The starting design is a 68-residue minibinder that lays two helices against its target, a HEPN domain-containing protein from the DPANN group.

Target sequence: MKEALYNAGQELKRVDHLFYVSLKYTRTADMMRHMIERLISTFSFGIESLLKYAKEEKKIDEIPSNPMMRSKLLMETFTDEEFASYMNLYLKLRKILKADYSRREEFRRHVTMTCTIDKGEVTEVNIDILKEHYETAKNFVNYVERIVEGKEEDE

Starting binder sequence: GPAEKAARLAANYAILGYLQSRKEYYLDKKDENEGKDEDKVAKYEAKIQGLAAINRVVFAIVVRILDQ

This is the structural model for those sequences.
Amino acid sequence: MKEALYNAGQELKRVDHLFYVSLKYTRTADMMRHMIERLISTFSFGIESLLKYAKEEKKIDEIPSNPMMRSKLLMETFTDEEFASYMNLYLKLRKILKADYSRREEFRRHVTMTCTIDKGEVTEVNIDILKEHYETAKNFVNYVERIVEGKEEDE
Amino acid sequence: GPAEKAARLAANYAILGYLQSRKEYYLDKKDENEGKDEDKVAKYEAKIQGLAAINRVVFAIVVRILDQ
């Protein structure tokens, strides 16, 4: 569980590089999709860390391999609204990455992806929205750290 | 090693930065001619698309370097 938490932190550093270095050089949907990929990976590592913690605490028997089942099992284990918001974002990002999308204002600071997810729900993704998701991913990793490190520190 | 990775990134970022600047220039020219000179709009759009194709390749290289 510490290795997965470390890997989540490394993914956050990659996202930080994309925002503060890469974005200066190219403003494209391809860049935005790569940012989304790194954010999903960040959540995946944090989820892995919590699943290993929950198994060690005897709250679950086995860790599922399917990402949807992993998040569902954790939402049954961690029932607070904060955790639910993290899992909802994770699942939304996965849907966005798989969705058909259009792009506009590429190479401009207002570059935007428009995706259709779930039964025709239209959602827009721009740099400001991705920044909000990055901040949420940081908060999620901190949330995981508090749980995993707090138990290891023994109250 | 880390020095080689940094050098490869810097080289590719320099290319991306150049491409970004040229695309912005042609986008500005396209906007200036929108609804006025559609032959020029088509010309600038073609230049943008050519630069975007190169950008996609170079960005894919950057992604591979970052994932190493």

The binder's first helix runs from the target's helical stretch at His17 to Tyr25 toward a loop bearing Phe107 and Arg108. Its second helix crosses the target's Thr26, Asp30, Met31 and His34. All structures and binding effects described here come from computational prediction, not from experiment. Each round modifies the current lead and is compared with it.

The first round combines K23E and D67A, and the pair is predicted to be beneficial. On the binder's first helix, Glu23 rests against the target's Phe107 just as lysine did. On the second, Ala67 gives up a salt bridge to the target's Arg38 and makes no lasting contact. That bridge appears dispensable, but neither substitution can be credited alone. Both are carried forward.

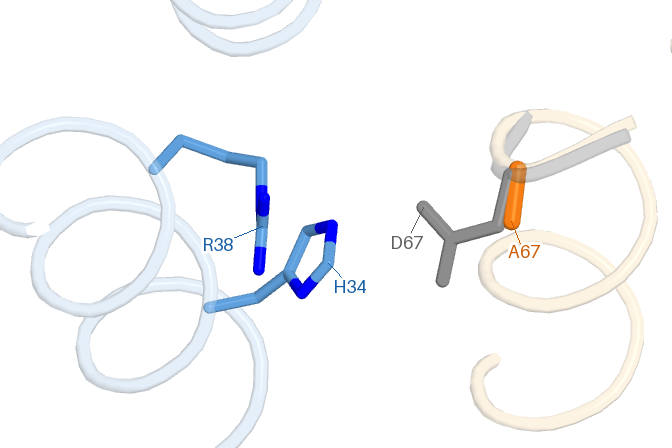
D67A near the target's His34 and Arg38, with the old side chain in gray, the new one in orange and target residues in blue. Here and below, any dashes link polar atoms that lie close in one sampled model; the text counts only contacts that most of the models share.

With E23V, predicted affinity increases again, and valine enters the lead. It keeps the contact with the target's Phe107, a ring that now also meets the binder's Asn55 but no longer its Leu27. A small nonpolar side chain plausibly suits an aromatic face better than a charged one does.

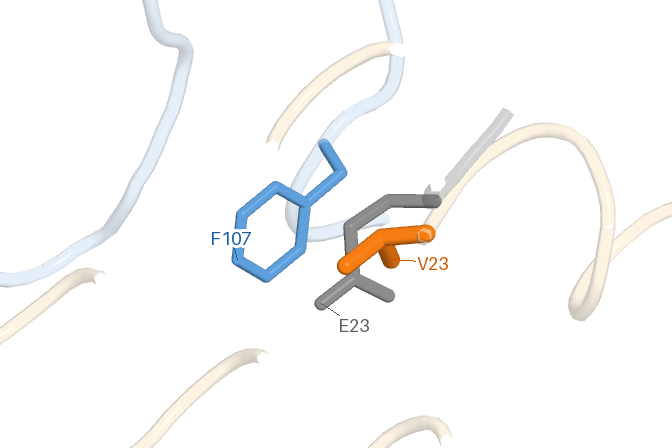
E23V beside the target's Phe107.

Y13F, on the first helix, is computed to be unfavorable. The binder's Tyr13 hydrogen-bonds to the target's His17 and Ser22 while lying against Val21, Ser22 and Tyr25. Phenylalanine, lacking the hydroxyl, loses both bonds and the Val21 contact. The binder's Arg56 also loses its salt bridge to the target's Asp30, and its Leu66 leaves the target's His17, suggesting that the hydroxyl helps seat both helices.

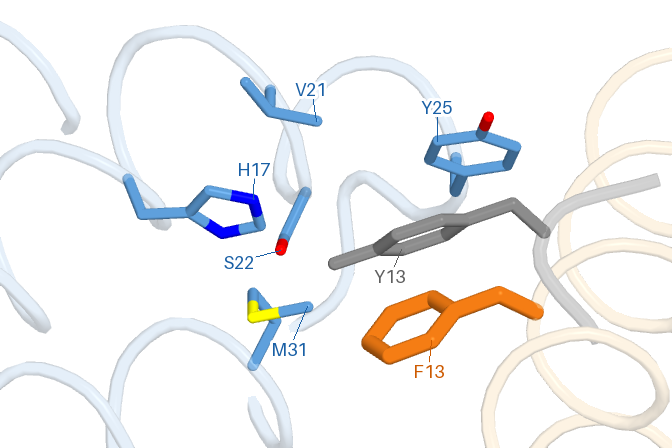
Y13F among the target's His17, Val21, Ser22 and Tyr25.

The next round pairs Q20R with L27A on the first helix, and predicted affinity decreases. The binder's Gln20 hydrogen-bonds to the target backbone at Arg27 and Phe107. Arginine instead reaches the backbone of the target's Lys24 and brings a positive charge near its Arg27. Meanwhile Ala27 lacks leucine's contact with the target's Arg108, which also loses its salt bridge to the binder's Asp28. Either substitution, or both, could be responsible.

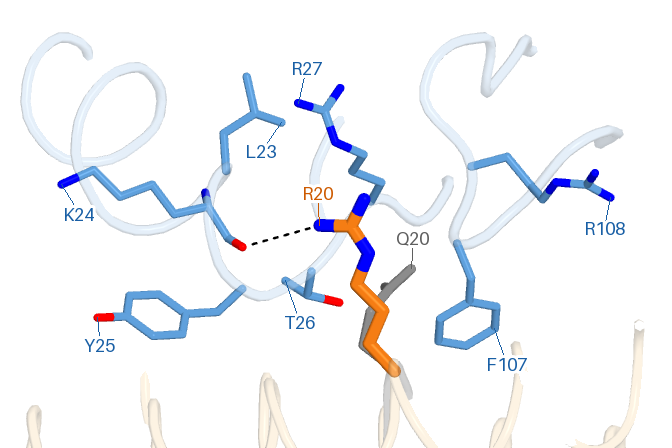
Q20R with the target's Lys24, Arg27, Phe107 and Arg108.

N55Y, on the second helix, is predicted to be strongly deleterious. The binder's Asn55 hydrogen-bonds to the target's Thr26 and touches Phe107. Tyrosine bonds instead to the backbone of the target's Tyr25 and lies against Thr26, Thr28 and Phe107, while the binder's Phe59 loses contact with the target's His34. The ring may be too bulky for a spot that a short amide fits well.

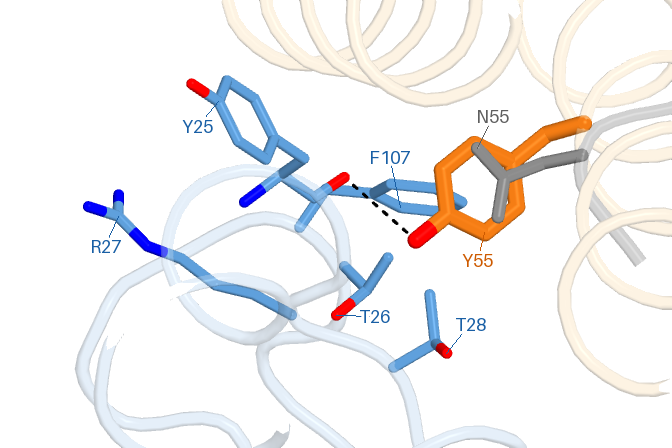
N55Y with the target's Tyr25, Thr26, Thr28 and Phe107.

G17V is predicted to be harmful. The binder's Gly17, on the first helix, only grazes the target's Tyr25, whereas valine presses against it. An added contact need not be a gain: the target's ring may need the room that glycine leaves.

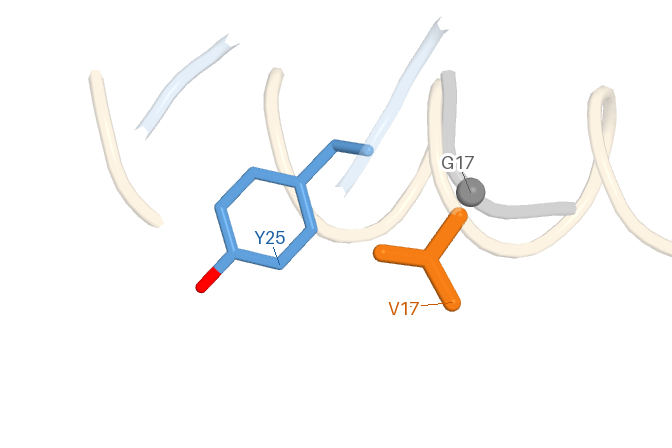
G17V next to the target's Tyr25.

F59W is computed to be favorable and joins the lead. On the binder's second helix, Phe59 covers the target's Asp30, Met31 and His34. Tryptophan keeps these partners and adds Leu18, Ser22 and Thr26. Its larger ring system seems to fill the space between the target's helices more completely.

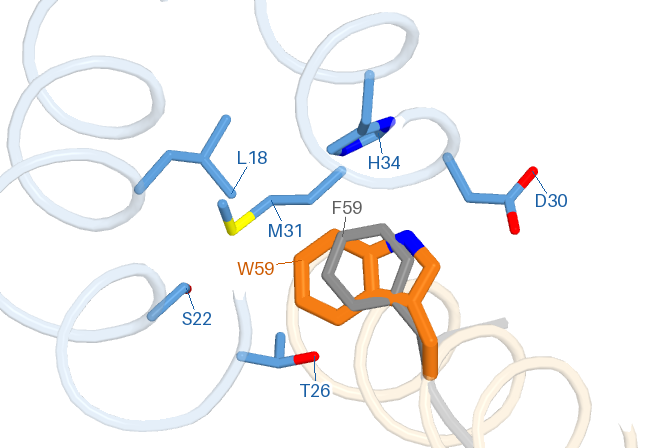
F59W among the target's Leu18, Ser22, Thr26, Asp30, Met31 and His34.

When W59L follows, predicted affinity decreases. Leucine still touches the target's Thr26, Asp30, Met31 and His34 but falls short of Leu18 and Ser22. Being hydrophobic is apparently not enough here without tryptophan's reach.

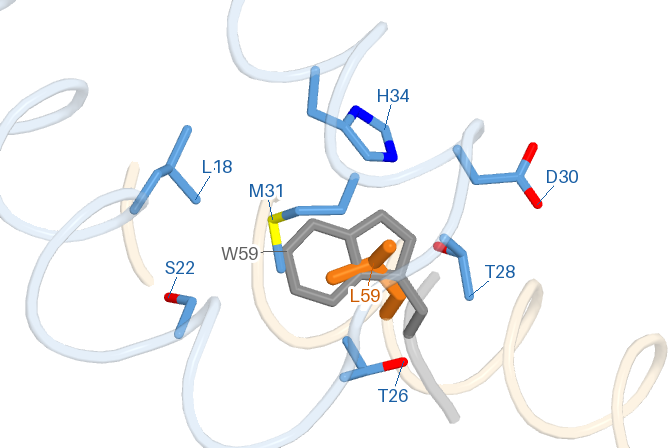
W59L with the target's Leu18, Ser22, Met31 and His34.

Y13W is computed to be highly unfavorable. Tryptophan lies against the target's Val21, Ser22 and Tyr25 but makes neither of tyrosine's hydrogen bonds and no longer touches His17. As with phenylalanine, the binder's Arg56 and Leu66 lose their partners, and its Trp59 also parts from the target's Leu18. A bigger ring does not seem to replace a well-placed hydroxyl.

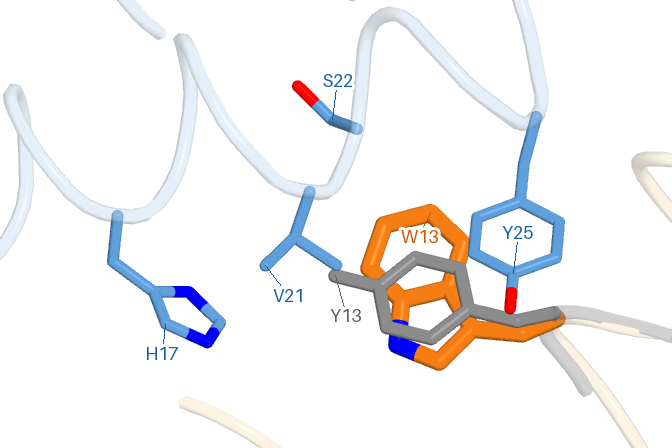
Y13W with the target's His17, Val21, Ser22 and Tyr25.

L66H, near the end of the second helix, is predicted to be deleterious. Leucine rests on the target's His17, while histidine turns to Arg14. The binder's Tyr13 also loses its hydrogen bond to His17 and its contact with the target's Val21. Leucine may therefore help hold His17 where the tyrosine can reach it.

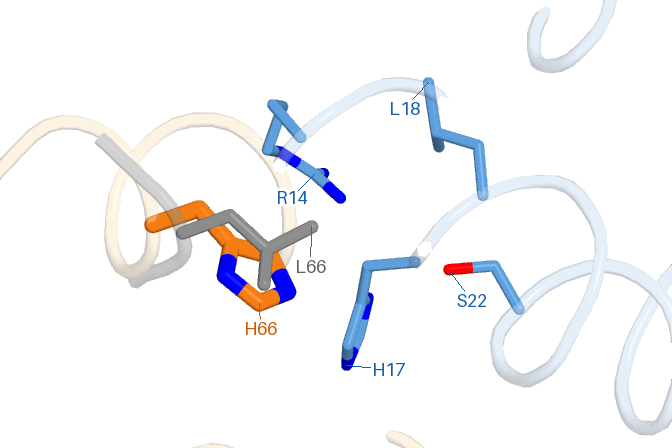
L66H near the target's Arg14 and His17.

Y25K, on the binder's first helix, is predicted to be neutral. Neither tyrosine nor lysine makes a persistent contact with the target, which probably explains the indifference. The lead keeps tyrosine.

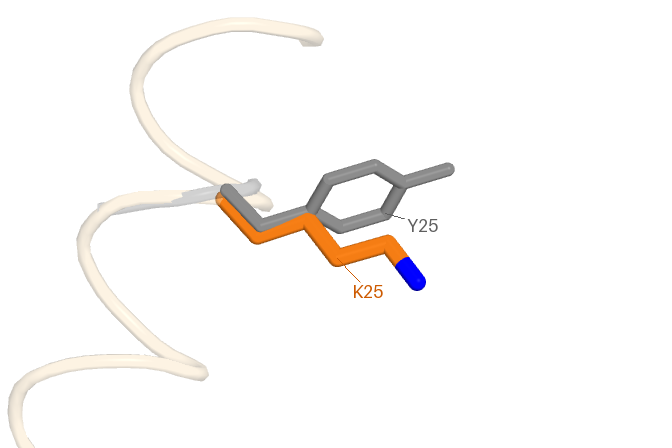
Y25K on the binder, with no target residue close enough to be drawn.

D31E is predicted to be harmless, though it offers no clear gain and is not adopted. Both acids form a salt bridge from the binder's first helix to the target's Arg108, whose flexible side chain can presumably accommodate either length.

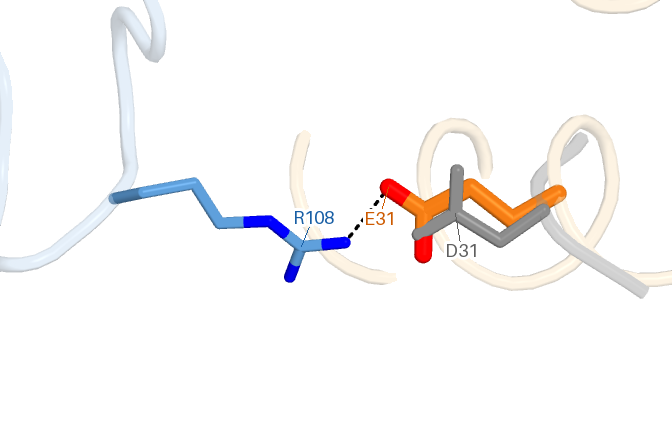
D31E opposite the target's Arg108.

With Q20H, predicted affinity is essentially unchanged. Like glutamine, histidine touches the target's Tyr25, Arg27 and Phe107 and bonds to the Phe107 backbone, but it trades the Arg27 backbone bond for one to Thr26. The binder's Glu24 switches its salt bridge from the target's Arg27 to Arg108, and its Trp59 loses touch with Thr26. Gains and losses appear to cancel, and glutamine stays.

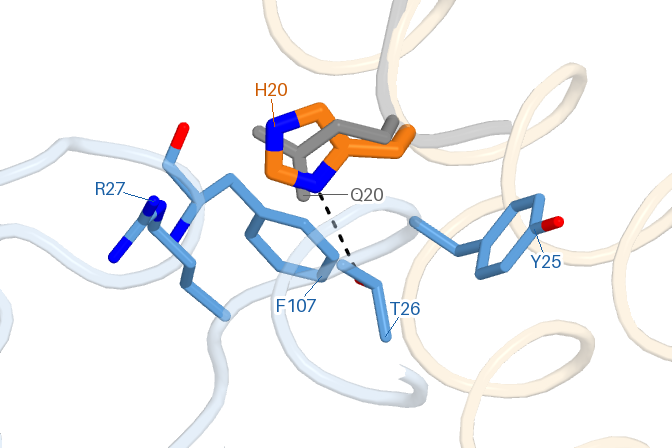
Q20H with the target's Tyr25, Thr26, Arg27 and Phe107.

L27V is computed to be unfavorable. Both side chains lie against the target's Arg108, so the contacts do not explain the result. One possibility is that valine, branched close to the backbone, suits the binder's helix less well at this position.

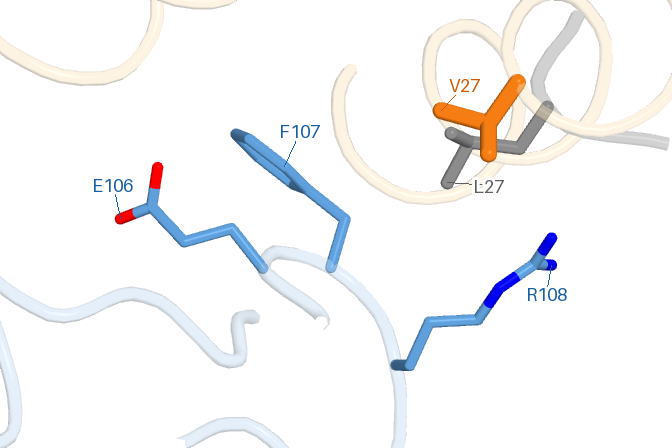
L27V near the target's Glu106, Phe107 and Arg108.

For Y13I, predicted affinity decreases sharply. Isoleucine touches only the target's Tyr25, forfeiting the hydrogen bonds to His17 and Ser22 along with most of the packing. Once more the binder's Arg56 and Leu66 lose their partners, and its Trp59 leaves the target's Ser22. All three replacements point to a need for both tyrosine's shape and its hydroxyl.

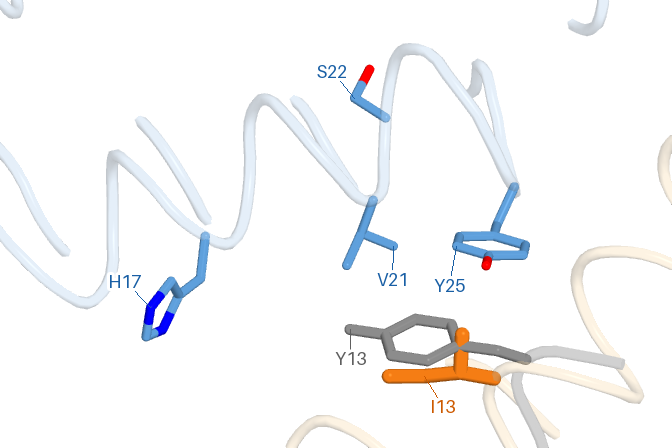
Y13I with the target's His17, Val21, Ser22 and Tyr25.

W59N is predicted to be harmful. Asparagine forms a hydrogen bond to the target's Thr28 but surrenders tryptophan's broad packing, from Leu18 across to His34. As with leucine and phenylalanine, a smaller side chain probably leaves this surface underfilled.

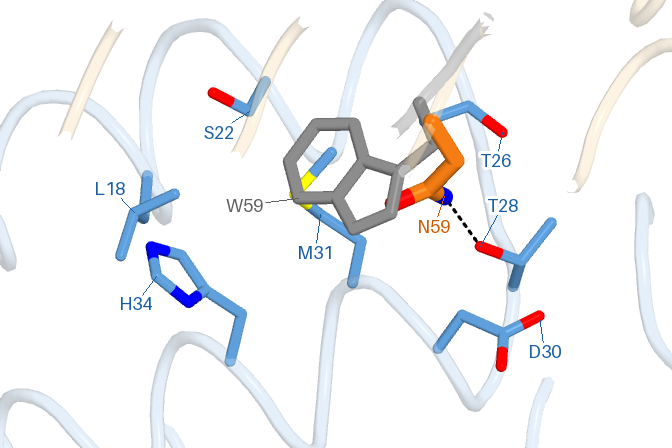
W59N with the target's Leu18, Thr28, Met31 and His34.

The best design overall is the lead established by F59W, carrying K23V, D67A and F59W relative to the start. It is predicted to bind far better than the starting design, and its interface is modelled with confidence.

Final binder sequence: GPAEKAARLAANYAILGYLQSRVEYYLDKKDENEGKDEDKVAKYEAKIQGLAAINRVVWAIVVRILAQ

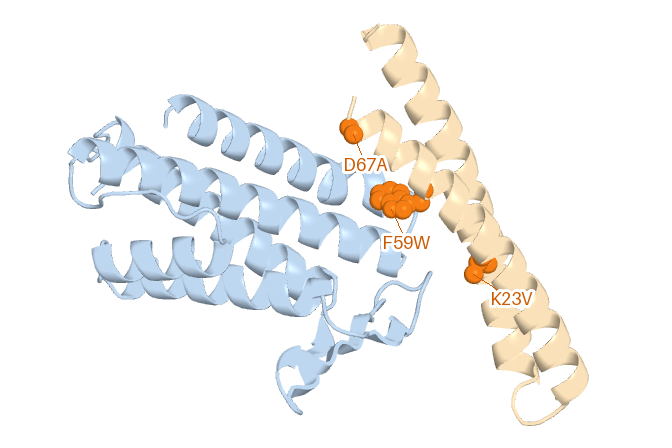
The whole final complex, with the target in pale blue, the binder in pale orange and side chains that differ from the start as orange spheres.

For this target, the predictions favor an interface built on two aromatic binder residues: Tyr13, bonding to the target's His17 and Ser22, and Trp59, spanning the surface from Leu18 to His34. Around them, they favor leucine at binder position 66 against the target's His17, valine at 23 against Phe107, and leucine at 27 against Arg108. The target's loops are well served by asparagine at binder position 55, glutamine or histidine at 20, and either acid at 31. Binder position 25 tolerates lysine, and position 67 can do without its salt bridge.

The predictions argue against replacing the binder's Tyr13, shrinking position 59, adding bulk at 17 or 55, placing valine at 27 or histidine at 66, and combining arginine at 20 with alanine at 27.